The surface this antibody Fv covered was a stretch of helices, part charged and part nonpolar, with loops alongside. It belonged to a peptidoglycan-binding domain-containing protein from Alphaproteobacteria.

Target sequence: MDAVAGGRLGPGESGRLVEDLQADLAAFGYGLRVHGRYDDETRAVVGAFQRHWRQARVDGIADLETRGRLARLLRERV

Starting design: VH: EVKLVESGGGLVQPGGSLTLSCATSGFTIENSPMYWVRQTPEKRLEWVAYILGGEDSKYYSDAVKGRFTISRDNAKNTLFLQMSRLKSEDTAVYYCARLISSYLAYWGQGTSVTVSS VL: DVVMTQTPLSLPVSLGDQASISCRSSQSLLDEDGISDLHWYLQKPGQSPKLLIYKASNRASGVPDRFSGSGSGTDFTLKISRVEAEDLGVYFCSQRLHSPSVTFGGGTKLEIK

Predicted starting complex, target first:
């Protein structure tokens, strides 16, 4: 069962979950700051990730599917 | 392959200073959030310092605030911990560690610091 | 600060035994996704800590399925179904619910009787 509360991170949000997302994107190989604030740079990098790994919708919004795909890909490399 | 190798530990007198290095390879530290974590002689693990990815924001545990400085040299792919006004309770093995998600996914082998008269 | 309490501090076993280690936090470790921010590390003799379980129940890459984590919120358990010699060492639980603070349990030493 999905964690139905939360699961979507997007522009203007901040906190540990945003920081985790940014750290995961940096670990995957993207250049971005890891500071816990969903800024324009973060939106652009999420969009870049989606273009390669979740092409159904490229909106720069780290929805549950985008976040899950990133986490799974990192586990396979770690 | 991700590698982290700490160095610079040693024996130092109380009040002294010491700088630890963490040489990294297999990733770019410029955008990687990094920790220093220490393990006391009693084997307790304590975070010491944290540096954000891609910017210069730095955080310290209360035990070391004002005495220690975390920094990195992006060209050398190296993390540092400058320690000053050392106390006996700073005696520990010091690890650098790379954060992935909310956990410390990679740890170096550690470098030993002993603060003793 | 979030205080992490492990029990027991020392766990003597015979090879092949089941082992169970408890970790209790002073505050709920549930994040805004409803996921517990609780991780387990194993430090084998002479080595640095290495990630074993992340987010309460997920095995890190290469970790055998005889290791399992469970629990949510404040109470967590690590189980080893059949202890092997390579499992000996000190187990630490850890949390990083609110960056930058990371706190660790006091450790549980798994050792041969």
């Amino acid at each position: 069962m999905d964690a139905v509360a939360g699961g979507r991170l997007g522009p203007g949000e901040s906190g540990r979950l945003v920081e985790d997302l940014q750290a995961d994107l940096a670990a995957f190989g993207y250049g971005l700051r890891v500071h816990g604030r969903y800024d324009d740079e973060t939106r652009a990098v999420v969009g870049a990730f989606q273009r390669h790994w979740r092409q159904a919708r490229v909106d720069g919004i780290a929805d549950l599917e985008t976040r899950g795909r990133l986490a799974r890909l990192l586990r396979e490399r770690v | 392959e991700v590698k982290l190798v700490e160095s610079g530990g040693g024996l130092v007198q109380p009040g002294g200073s010491l700088t630890l290095s963490c040489a990294t390879s297999g990733f770019t530290i410029e955008n990687s959030p990094m920790y220093w974590v220490r393990q006391t002689p009693e084997k307790r693990l304590e975070w010491v310092a944290y540096i954000l990815g891609g910017e210069d924001s730095k955080y310290y545990s209360d035990a070391v605030k004002g005495r220690f400085t975390i920094s990195r040299d992006n060209a050398k792919n190296t993390l540092f911990l400058q320690m000053s006004r050392l106390k006996s309770e700073d005696t520990a093995v010091y690890y650098c560690a790379r954060l992935i998600s909310s956990y410390l996914a990679y740890w170096g082998q550690g470098t030993s610091v002993t603060v003793s008269s | 600060d979030v205080v992490m309490t492990q029990t027991p501090l020392s766990l003597p076993v015979s090879l092949g035994d089941q082992a169970s280690i408890s970790c209790r936090s002073s505050q709920s470790l549930l994040d805004e996704d409803g996921i517990s921010d609780l991780h387990w590390y194993l430090q084998k003799p002479g080595q640095s800590p290495k990630l074993l379980i992340y987010k309460a129940s997920n095995r890190a890459s290469g970790v055998p399925d005889r290791f399992s984590g469970s629990g949510s919120g404040t109470d967590f358990t690590l189980k080893i179904s059949r202890v092997e010699a390579e499992d000996l060492g000190v187990y630490f639980c850890s949390q990083r619910l609110h960056s930058p603070s990371v706190t660790f349990g006091g450790g549980t030493k798994l050792e041969i009787k």

All structures and outcomes here were computed, not measured, so each effect on binding was a prediction, presumably a reasonable guess. HC and LC mark the antibody's heavy and light chains, each numbered sequentially, and residues without a chain label belong to the target. Each step added mutations to the reference, the best design up to that point.

## Step 1

HC E55S/L99R was likely a setback for predicted binding. In CDR-H3, HC L99 had only grazed A23, and arginine formed a salt bridge with D20. But serine in CDR-H2 gave up the glutamate's packing on H35, the pose shifted, and LC D31 and LC D37 lost their salt bridges with R16. The new charge pair apparently could not repay those losses.

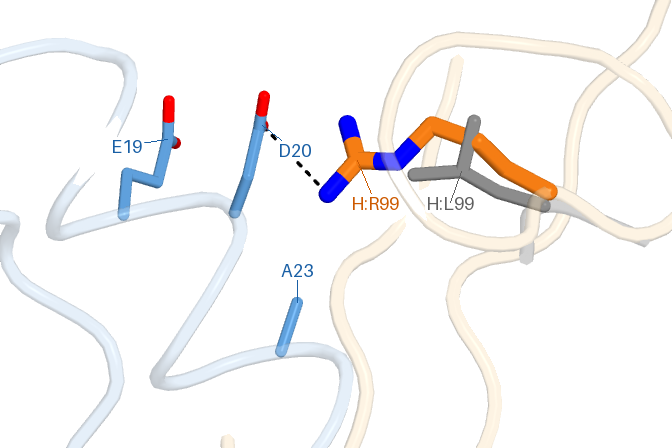
HC L99R near E19, D20 and A23, with the old side chain gray, the new one orange and target residues blue. Throughout, dashed lines are the polar contacts of just the one model drawn; a bond that most other predictions lack is treated as absent in the text.

## Step 2

HC G53A with LC R96T was flagged for a possible large loss of predicted affinity. HC G53 had made a backbone-to-backbone hydrogen bond with V34, and LC R96, in CDR-L3, had formed salt bridges with E19 and D20. The variant had no reliable pose. Crowding the backbone or removing the positive charge could each have been responsible.

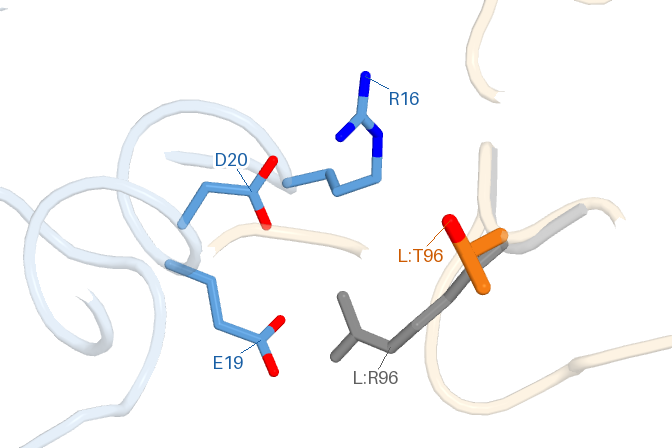
LC R96T near R16, E19 and D20.

## Step 3

The sequence containing HC A105I was predicted to bind more tightly, and became the reference. Neither side chain at this CDR-H3 position held a steady target contact, and some packing on V34 and L17 disappeared elsewhere. The contacts did not explain the gain.

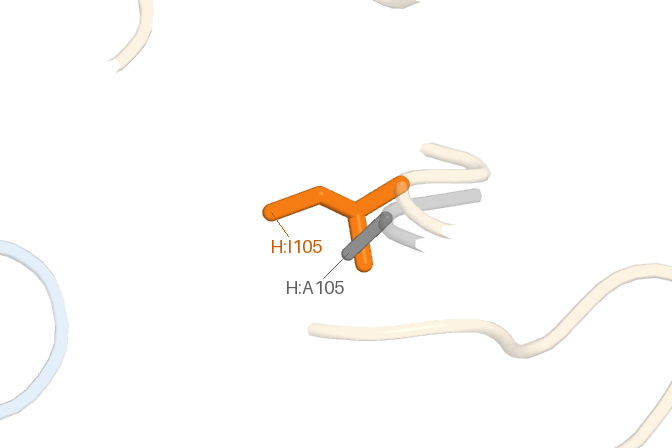
HC A105I, with no target residue close enough to draw.

## Step 4

HC P33D with LC S61D appeared, in the model, to impair binding severely. HC P33 in CDR-H1 had packed on V34, while LC S61 in CDR-L2 had brushed V78. No dependable pose emerged. Both mutations put a charge where valine had been the neighbor, a plausible mismatch.

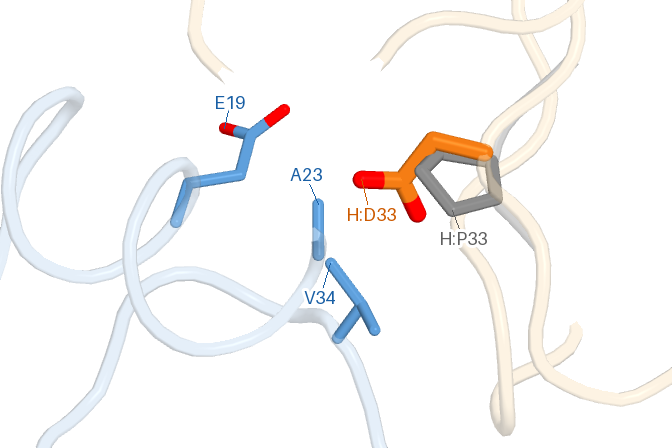
HC P33D near E19, A23 and V34.

## Step 5

For HC S102A with LC D33Y, the predicted call was greatly reduced binding. HC S102 had hydrogen-bonded to R16. LC D33, in CDR-L1, had bonded to the G7 backbone and paired with R67. The model could not place the variant with confidence, perhaps because alanine lacked the hydroxyl or tyrosine the charge.

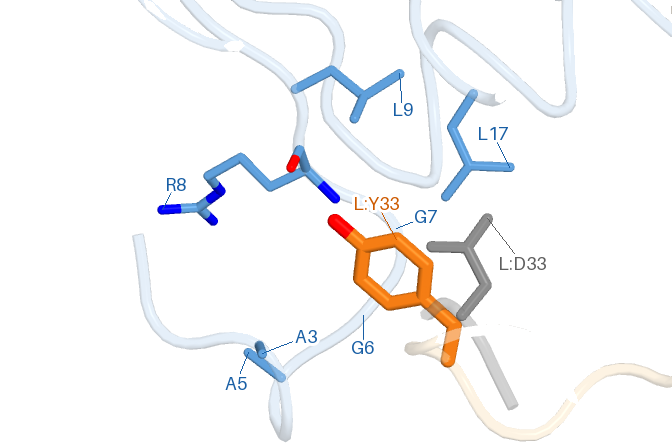
LC D33Y near G6, G7, R8 and L17.

## Step 6

The computed verdict on HC S32A with LC D37S was improved binding, and both were carried forward. HC position 32 had no steady contact before or after. LC D37 had packed on R16 and formed a salt bridge with it, whereas serine merely skimmed it. HC R98 gained packing on A27. That salt bridge seemed dispensable, though the source of the gain was unclear.

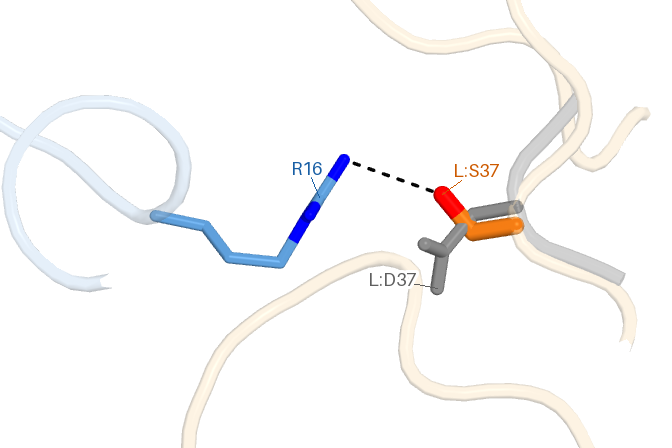
LC D37S beside R16.

## Step 7

HC N31D/L52W was likely a major setback for modelled binding. HC N31 had lightly touched A26, G31, L32 and V34, and HC L52 had packed on H35. The variant found no convincing pose. A charge on that mostly nonpolar patch may have been unwelcome, or tryptophan too bulky.

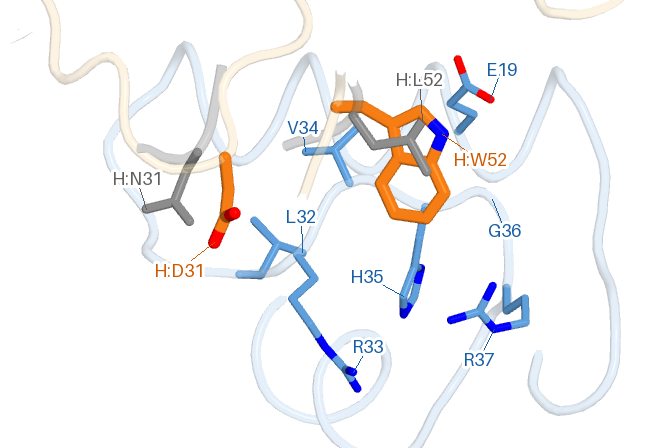
HC N31D/L52W near E19 and the target loop from L32 to R37.

## Step 8

HC L52M/S102G showed a possible gain in computed affinity and became the reference. Methionine packed on H35 as leucine had. HC S102 had by then been only grazing R16 and D20, and glycine grazed just D20. LC R96 settled against R16 despite their like charges, while HC R98 lost its packing on A27. Removing the serine side chain may have made room, but neither mutation was tested alone.

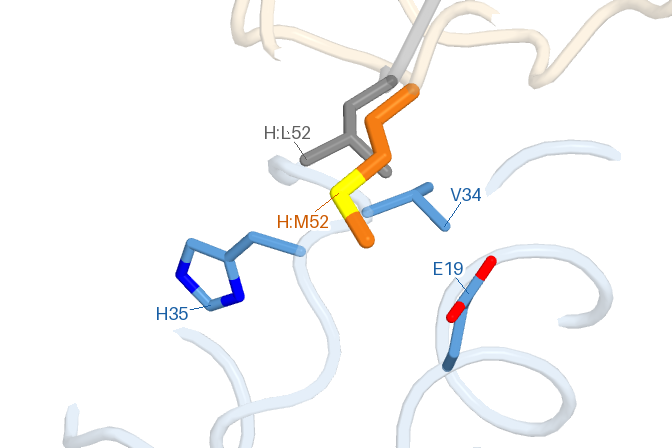
HC L52M near E19, V34 and H35.

## Step 9

The sequence containing HC G102V was predicted to bind far more loosely. Valine packed on D20, which glycine had hardly reached, but LC R96 lost its packing on R16, and a hydrogen bond from LC S37 to R16 vanished. This lone mutation suggested that the charged pocket had little room for a branched, greasy side chain.

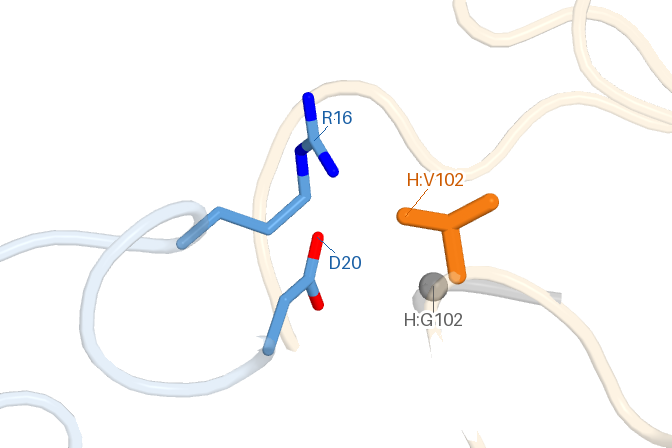
HC G102V near R16 and D20.

## Step 10

HC M52L with LC H98E appeared to have essentially no effect on modelled binding, so the reference stayed. Leucine packed on H35 just as methionine had. In CDR-L3, glutamate only brushed R16, like the histidine before it, and gained no salt bridge.

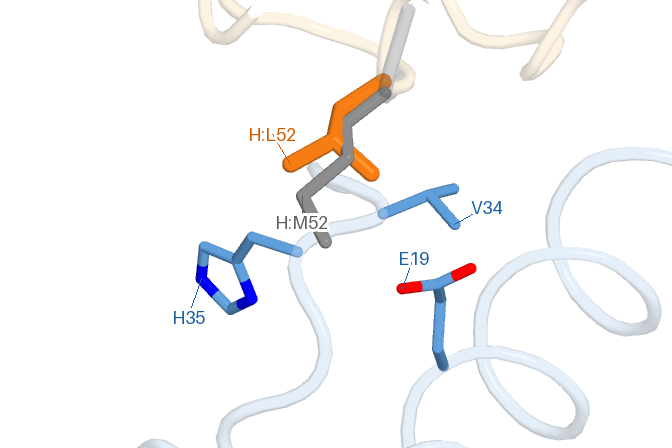
HC M52L near E19, V34 and H35.

## Step 11

For HC G53K with LC R96E, the prediction was sharply reduced binding. The glycine had bonded to the V34 backbone, and the arginine had engaged R16, E19 and D20. No credible pose remained. Glutamate would probably repel the acidic pair, but as in step 2, both positions changed together and the blame could not be divided.

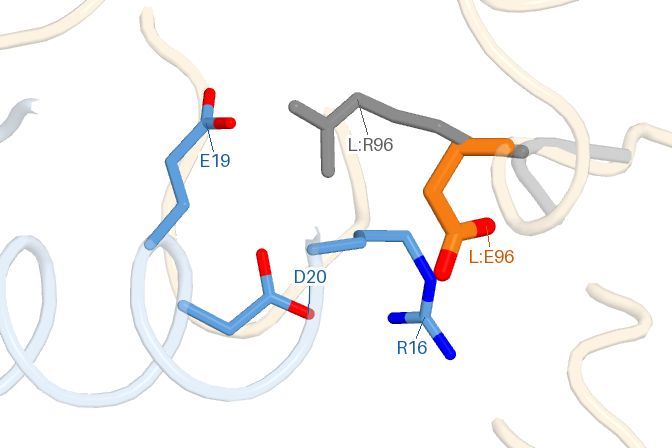
LC R96E near R16, E19 and D20.

## Step 12

The computed verdict on HC E30R/S57N with LC Y54G was improved binding, giving a new reference. Neither HC position held a steady contact before or after. Glycine removed the hydrogen bond from framework residue LC Y54 to R75, and LC S37 lost its bond to R16. Meanwhile, HC N31 gained one to the L32 backbone, which may have helped, though no single mutation could be credited.

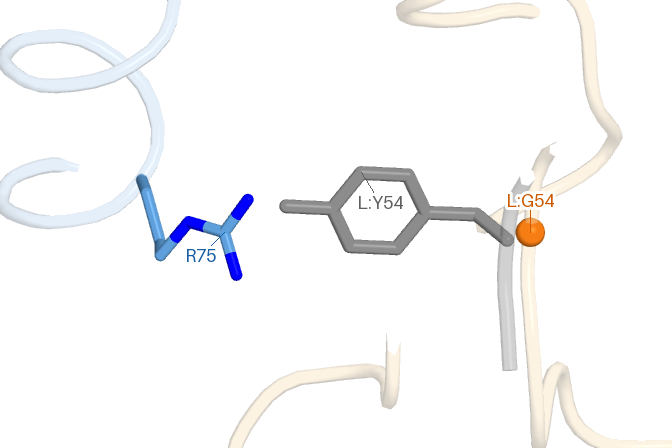
LC Y54G beside R75.

## Step 13

HC M52L with LC S37T was likely a serious setback for predicted binding. The pose shifted, with leucine packing on E19, A23 and V34 instead of H35, and threonine losing serine's light touch on R16. Despite new contacts elsewhere, hydrogen bonds from HC N31 to L32 and from HC Y50 to E19 broke. Leucine had been tolerated in step 10, so suspicion fell on threonine or the changed background.

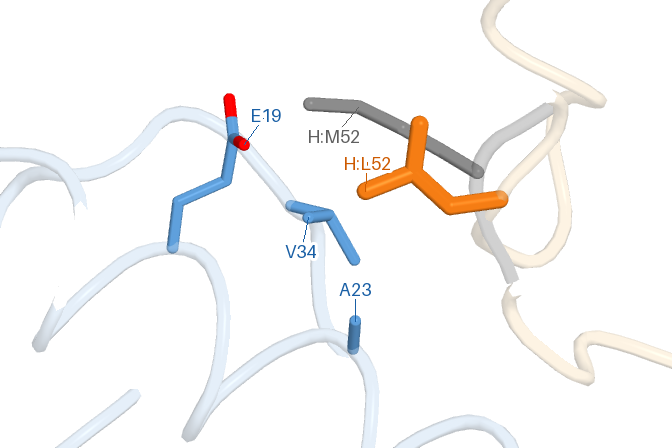
HC M52L near E19, A23 and V34.

## Step 14

HC E55D with LC E32S raised a flag for a possible steep loss of modelled affinity. HC E55 had packed on H35 and paired with R37. Aspartate kept both contacts and added a salt bridge with R33. In CDR-L1, serine brushed G6 and L17, where glutamate had brushed L17. These contacts left the loss unexplained.

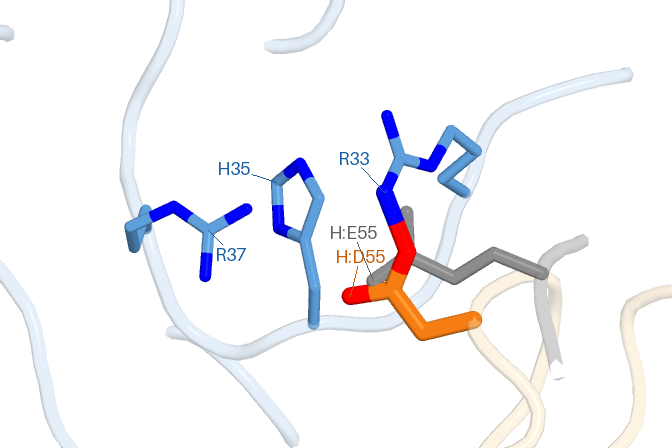
HC E55D near R33, H35 and R37.

## Step 15

The sequence containing HC R98L and LC D33N was expected to bind much more weakly. HC R98 had barely reached A27, whereas LC D33 had engaged G7, L17 and R67. The pose became uncertain. Asparagine could not form the salt bridge with R67, a possible cause that echoed step 5, though leucine might also have disturbed CDR-H3.

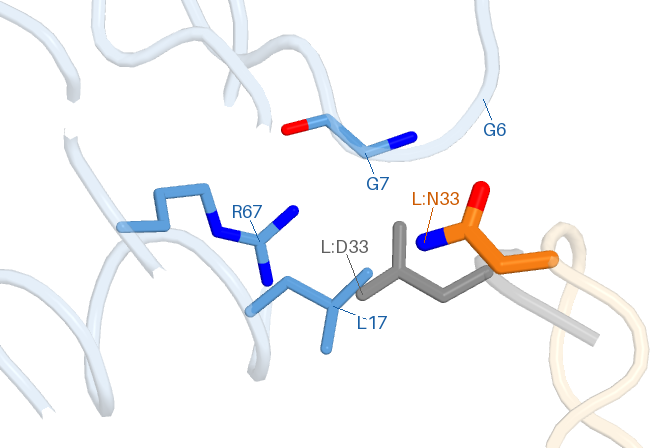
LC D33N near G6, G7, L17 and R67.

## Step 16

HC N31I appeared to impair predicted binding. Isoleucine packed on A26 but gave up asparagine's hydrogen bond to the L32 backbone. A polar partner for that backbone seemed worth more than nonpolar packing.

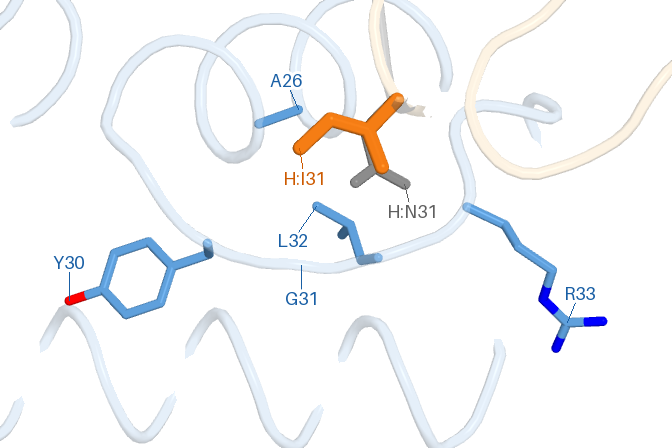
HC N31I near A26, G31 and L32.

## What the target wanted

The best design overall came from step 12 and was predicted to bind far better than the start, with a confidently modelled interface. It carried HC E30R/S32A/L52M/S57N/S102G/A105I and LC D37S/Y54G.

Final design: VH: EVKLVESGGGLVQPGGSLTLSCATSGFTIRNAPMYWVRQTPEKRLEWVAYIMGGEDNKYYSDAVKGRFTISRDNAKNTLFLQMSRLKSEDTAVYYCARLISGYLIYWGQGTSVTVSS VL: DVVMTQTPLSLPVSLGDQASISCRSSQSLLDEDGISSLHWYLQKPGQSPKLLIGKASNRASGVPDRFSGSGSGTDFTLKISRVEAEDLGVYFCSQRLHSPSVTFGGGTKLEIK

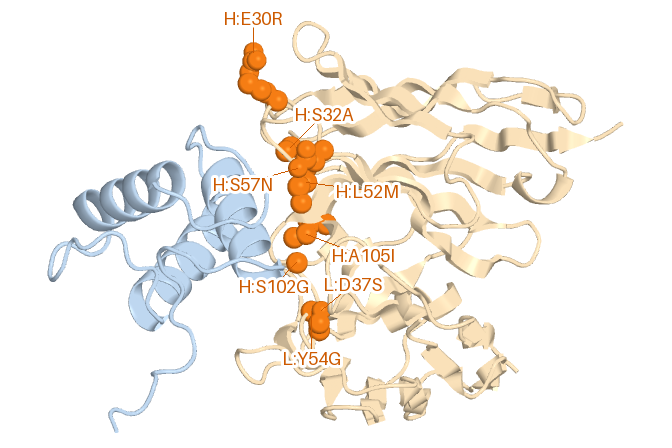
The final complex, with the target pale blue, the binder pale orange and side chains that differ from the start as orange spheres.

On the charged helical face, the predictions favored keeping arginine at LC 96 opposite E19 and D20, and aspartates at LC 31 and LC 33 opposite R16 and R67. HC Y50 and LC S99 supplied hydrogen bonds to E19, HC S101 bonded to D24, and HC I100 and HC Y106 packed on A27 and V78.

Along the target loop, they favored asparagine at HC 31 and glycine at HC 53 for backbone hydrogen bonds, proline at HC 33 against A23 and V34, a medium nonpolar side chain at HC 52 on H35, and glutamate at HC 55 by R37. They also favored glycine at HC 102, serine at LC 37 and, away from the contacts, isoleucine at HC 105.

The clearest things to avoid were valine at HC 102 and isoleucine at HC 31, each tested alone. Paired mutations also warned, less directly, against removing the charges at LC 33 and LC 96 or adding acids beside nonpolar patches. An extra contact was no guarantee of better predicted binding.